A binder for this DinB family protein had to meet a chemically mixed surface, where aromatic rings and arginines on loops lay beside histidines and amides on helices. Every structure and binding outcome described here was predicted by computation, and none was measured in an experiment.

Target sequence: MTLEQLQYPVGKWAAKENYSSEEIQANIAEVLAYATKFKELTQNLSEEDLEKTYREGSWTIRQVIHHVADTHLWHFIRIKQALTEENPAGVFGNVNALAVLPDTQKAPIEDSLQMIESTHKRYAYVFSNIPASDYGRTYYHPFRQINVTVPQALDMTVWHSRHHYGHILIALGFSI

Starting minibinder, 80 residues: MSEKDKSYEYTMEADGESKVIVSKVKDTIYLDFHLVSPKTGKEKDFEVELLNAKNMKEYEVYAIVKDILKKYGYELELKH

In trial 1, E13N replaced a glutamate on the binder's first strand that formed a salt bridge with target R55. Predicted binding was far weaker, and no reliable pose emerged. Losing the charge pair was the likely cause, at least in the starting interface.

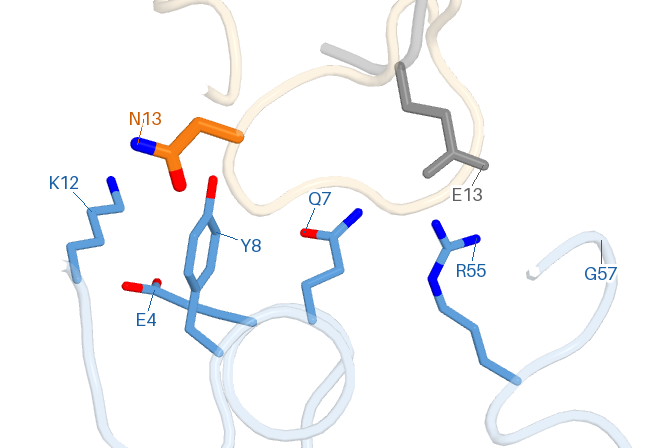
E13N near target R55 and G57, with the old side chain gray, the new one orange and target residues blue. Each close-up shows one of several predicted models, with close polar atoms joined by dashes; some don't hold up in repeat predictions, and the text doesn't count them.

Trial 2 made E9V+G16E+Y59W. Binder E9 had grazed target V100, G16 had grazed target L3 and Q7, and Y59, on the helix, had rested against target P142 and F143. Computed binding went down sharply, leaving no dependable pose. Tryptophan may have been too bulky, but no change was isolated.

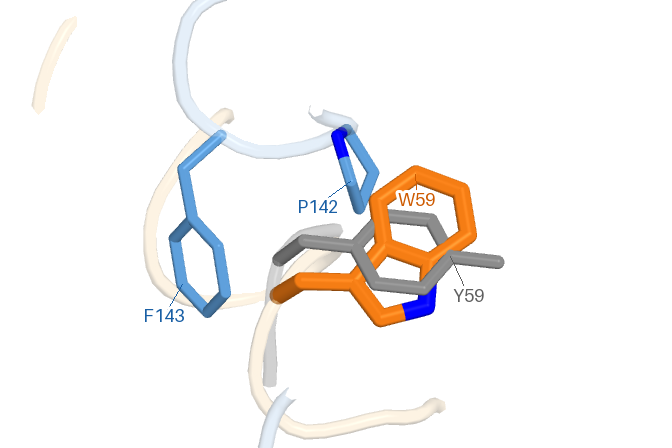
Binder Y59W beside target P142 and F143.

Trial 3, G16T+Y62L, altered the same loop glycine and a helix tyrosine that lay against target F143. The pair was predicted to be very damaging. The binder could not be placed with confidence, perhaps because threonine restricted the loop or leucine matched the target's ring poorly.

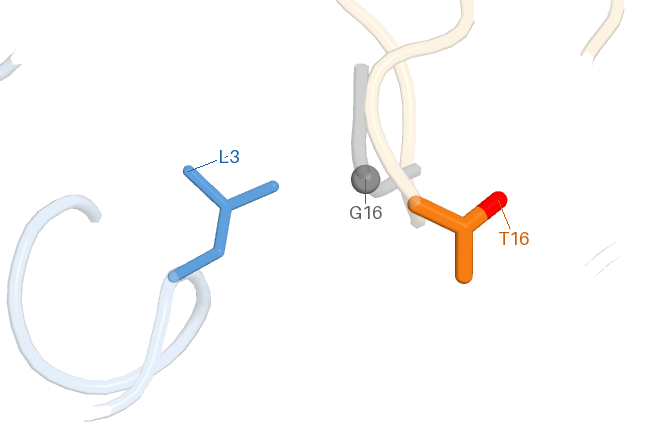
G16T near target L3.

In trial 4, V48K+Y59S+L78E changed a strand valine with no lasting target contact, the tyrosine on target P142 and F143, and a tail leucine on target F143 and R144. The variant was far inferior by the score and had no trustworthy pose. Stripping nonpolar surface from around target F143 was a plausible cause.

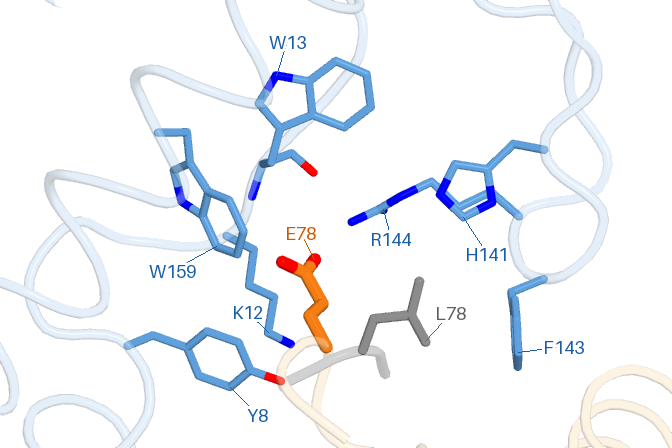
L78E among target Y8, K12, F143, R144 and W159.

Trial 5 combined E9S+Y10R+E77K. Binder Y10 had lain across target N94, N96 and A97, while E9 and E77 only brushed target V100 and Y8, respectively. Predicted binding was much weaker, with no clear placement. A flexible arginine may have been a poor substitute for the flat ring, though the shift toward positive charge could also have mattered.

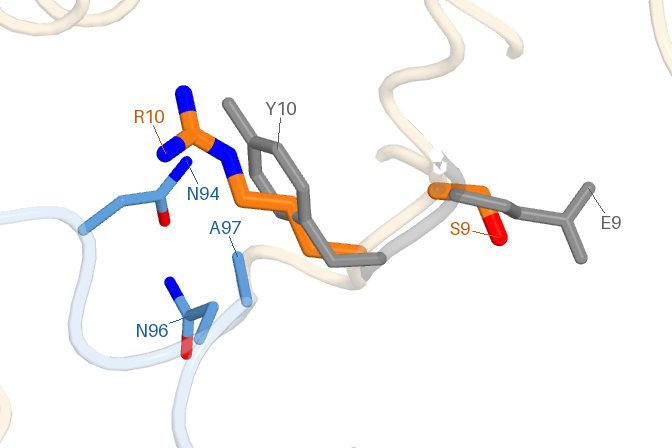
Y10R+E9S with target N94, N96 and A97.

Trial 6, E77D+L78K, shortened the acid near target Y8 and replaced the leucine against target F143 and R144. Computed binding fell steeply, and the pose was uncertain. Lysine may have been repelled by that arginine.

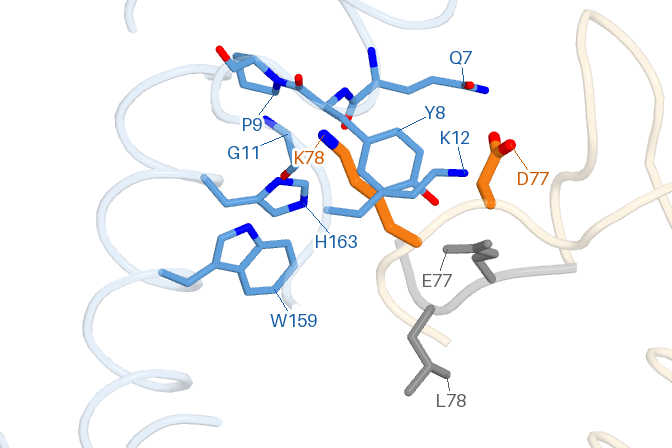
E77D+L78K near target Y8, K12, W159 and H163.

In trial 7, H80F changed the binder's terminal histidine, which had rested on target W59 and H164. This was predicted to be advantageous, and the variant replaced the start as the working design. F80 lay instead against target H141, F143 and R144, suggesting that the nonpolar ring preferred this patch. The tail's other contacts shifted too. Binder L78 left target F143 and R144 and gained a backbone hydrogen bond to target Y8, while binder E77 met target Q7 and hydrogen-bonded to target Y54.

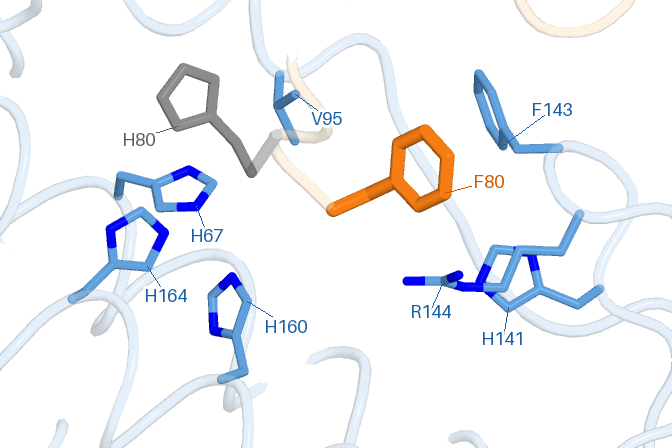
H80F among target H141, F143, R144 and H164.

Trial 8 applied Y10P+L78T. Binder Y10 had hydrogen-bonded to target N94 besides covering its patch, and the backbone of L78 had bonded to target Y8. The result was far inferior by the score, without a credible pose. Proline removed both the ring and a backbone NH, and may have distorted the strand.

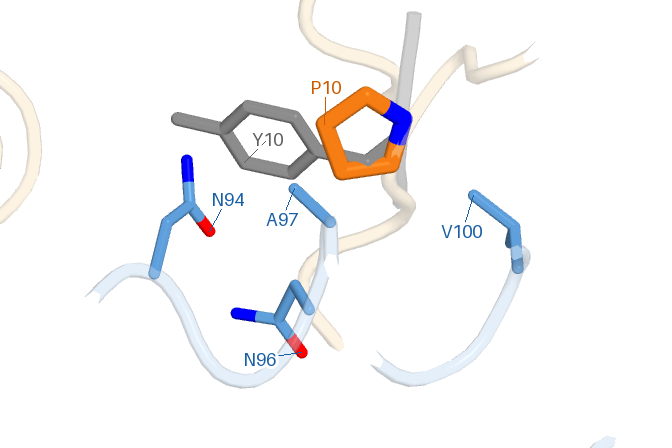
Y10P beside target N94, N96, A97 and V100.

Trial 9, Y10F+E58N, removed the hydroxyl from the tyrosine bonded to target N94 and neutralized a helix glutamate lying on target N94 and F143. Predicted binding was far weaker. No reliable pose was available to explain it, but both changes bordered target N94, suggesting that polar detail mattered there.

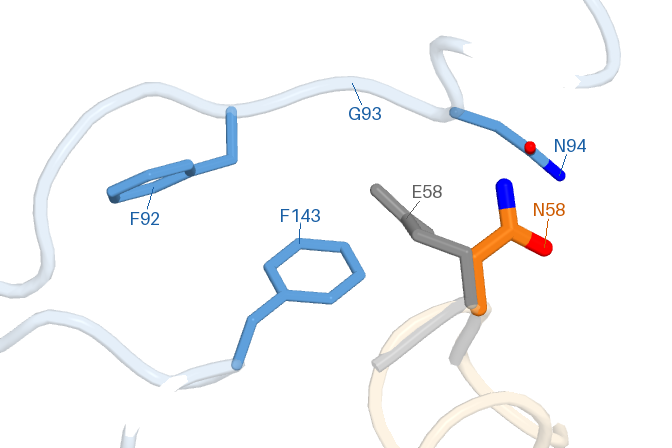
E58N near target F92, G93, N94 and F143.

Trial 10 made L78D+K79N in the tail. Binder L78 had its backbone bond to target Y8, and K79 had leaned on target W59 with a backbone bond to target H67. Computed binding went up, and both changes joined H80F in the working design.

D78 formed a salt bridge with target R144, lay against target Y8 and W159, and bonded through its backbone to target Y8 and H163. N79 kept the lysine's contacts, touched target H164, and added hydrogen bonds to target H163 and, through its backbone, target H160. The backbones of binder G16 and F80 gained bonds to target Q7 and H75, respectively, while F80 left target R144. Short polar side chains probably suited the arginine and histidines here, though neither change was tested alone.

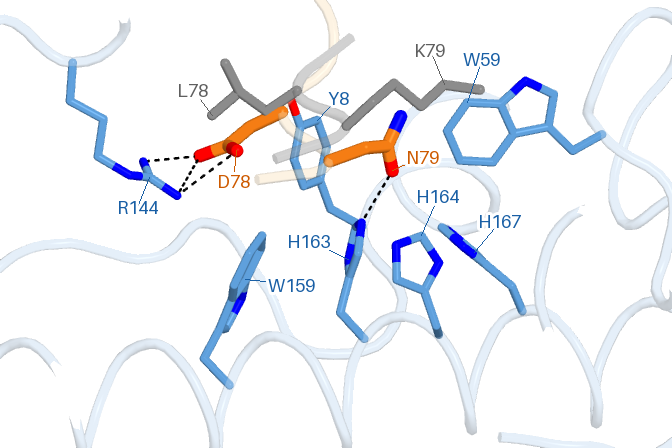
L78D+K79N among target Y8, W59, R144, W159, H163 and H164.

In trial 11, Y10P+E58D+F80Y changed the tyrosine and glutamate at target N94 and the ring on target H141 and F143. The set was predicted to be severely damaging. Y80 added contacts with target W74, F92 and V95 and bonded to the target backbone at G93 and V95. However, P10 retained only target A97, D58 merely grazed target F92, and binder E13 and Y59 lost target R55 and F143, respectively. These losses apparently outweighed the gains, which included new hydrogen bonds from binder Y62 and K66.

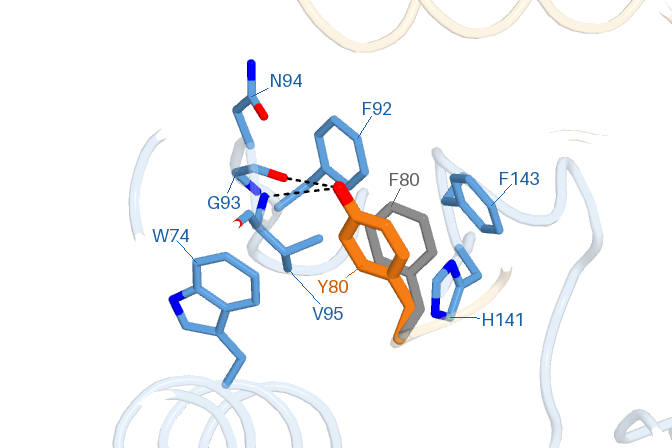
F80Y among target W74, F92, G93, V95, H141 and F143.

Trial 12 placed S7E+E13N+D15S along the first strand. Binder S7 had no persistent contact, E13 had paired with target R55, and D15 had brushed target Q7. Predicted binding was stronger, and all three changes were carried forward. N13 traded the salt bridge for a hydrogen bond to the backbone of target G57, while contacts at the other two positions were unchanged. E13N alone had been very damaging in trial 1, so the remodelled tail may have made the bridge dispensable, or the accompanying changes may have compensated.

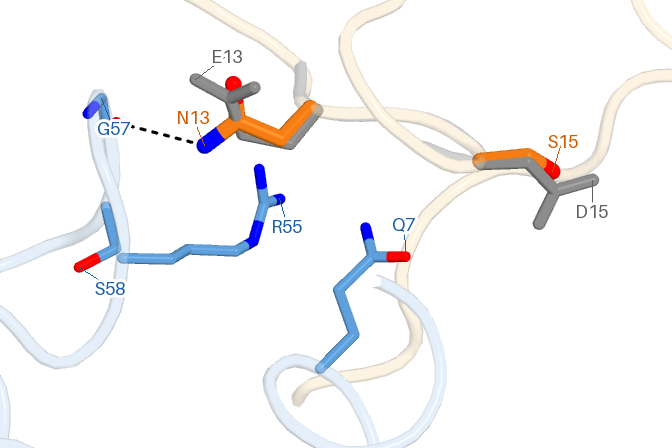
E13N+D15S near target Q7, R55, G57 and S58.

Trial 13, G16A+D78P, changed the glycine whose backbone bonded to target Q7 and R55 and the aspartate paired with target R144. Computed binding dropped far below that of the working design. A16 touched target L3 but lost the glycine's bonds, and P78 kept only its packing against target Y8. Binder A14 also lost its bond to target Q7, and N79 its bonds to target H160 and H163. Both changes restricted the backbone, which probably disturbed its hydrogen bonding, and the charge pair was gone as well.

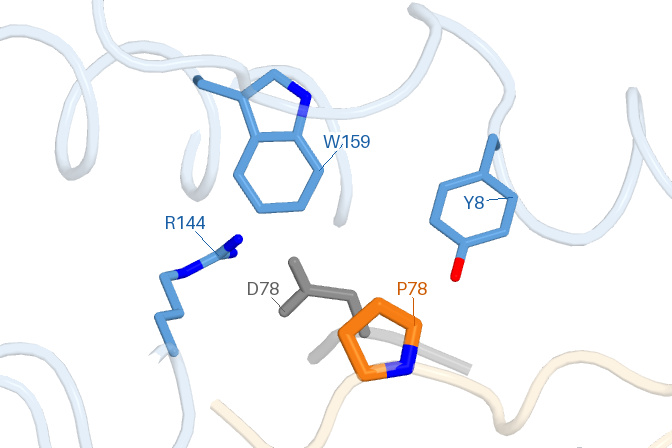
D78P beside target Y8, R144 and W159.

In trial 14, K70E reversed the charge of a helix residue with no regular target contact. It was predicted to be tolerated, with about the same binding, and was not kept. E70 likewise made no lasting contact, and the loss of a hydrogen bond between binder E77 and target Q7 seemed to cost little.

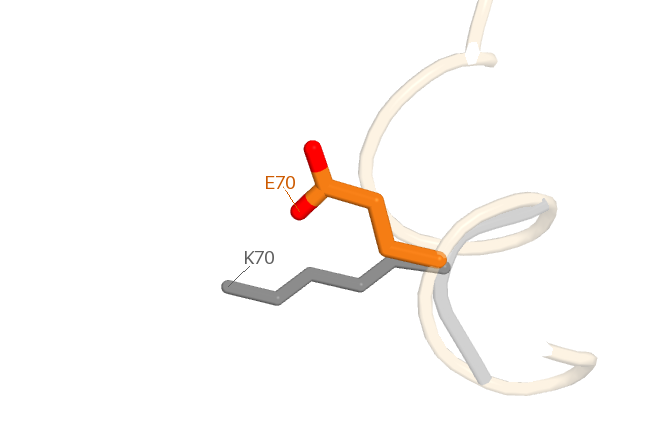
K70E, with no target residue close enough to be drawn.

Trial 15, E17R, reversed the charge of a loop residue that brushed target L3. Computed binding was essentially unchanged, and the working design stood. R17 only skimmed target L3 and E56, probably too loosely for its charge to matter.

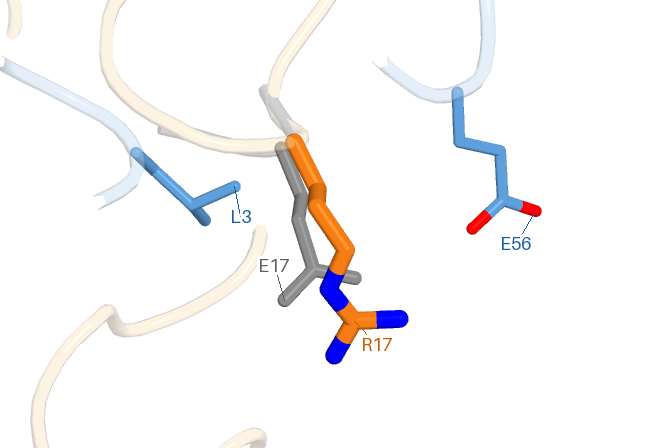
E17R near target L3 and E56.

The best design came from trial 12 and carried S7E+E13N+D15S+L78D+K79N+H80F. Its predicted binding was far stronger than that of the start, and its interface was modelled with confidence.

Final sequence: MSEKDKEYEYTMNASGESKVIVSKVKDTIYLDFHLVSPKTGKEKDFEVELLNAKNMKEYEVYAIVKDILKKYGYELEDNF

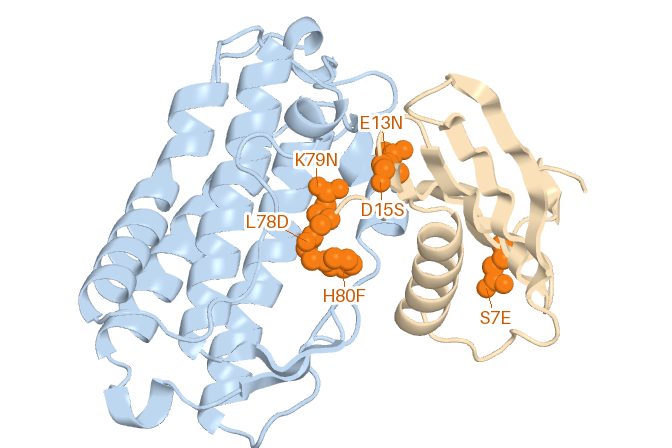
The final complex, with the target pale blue, the binder pale orange and side chains that differ from the start as orange spheres.

The predictions favored a binder tail with a short acid at 78 for target R144, a small amide at 79 among the target's histidines, and a nonpolar ring at 80 against target V95, H141 and F143. Nearby, binder E75 and E77 formed salt bridges with target K12 and R55, respectively. The predictions also favored keeping binder Y10 and E58 at target N94, aromatic Y59 and Y62 at target F143, and a flexible G16 at target Q7 and R55, although that evidence came from combined changes. A neutral amide at binder position 13 was favored only alongside the remodelled tail and the other strand changes, while charge reversals at 17 and 70 made little difference. The combinations to avoid, by these predictions, put proline at binder position 10 or 78, lysine at 78 or a side chain at 16, or replaced the interface tyrosines.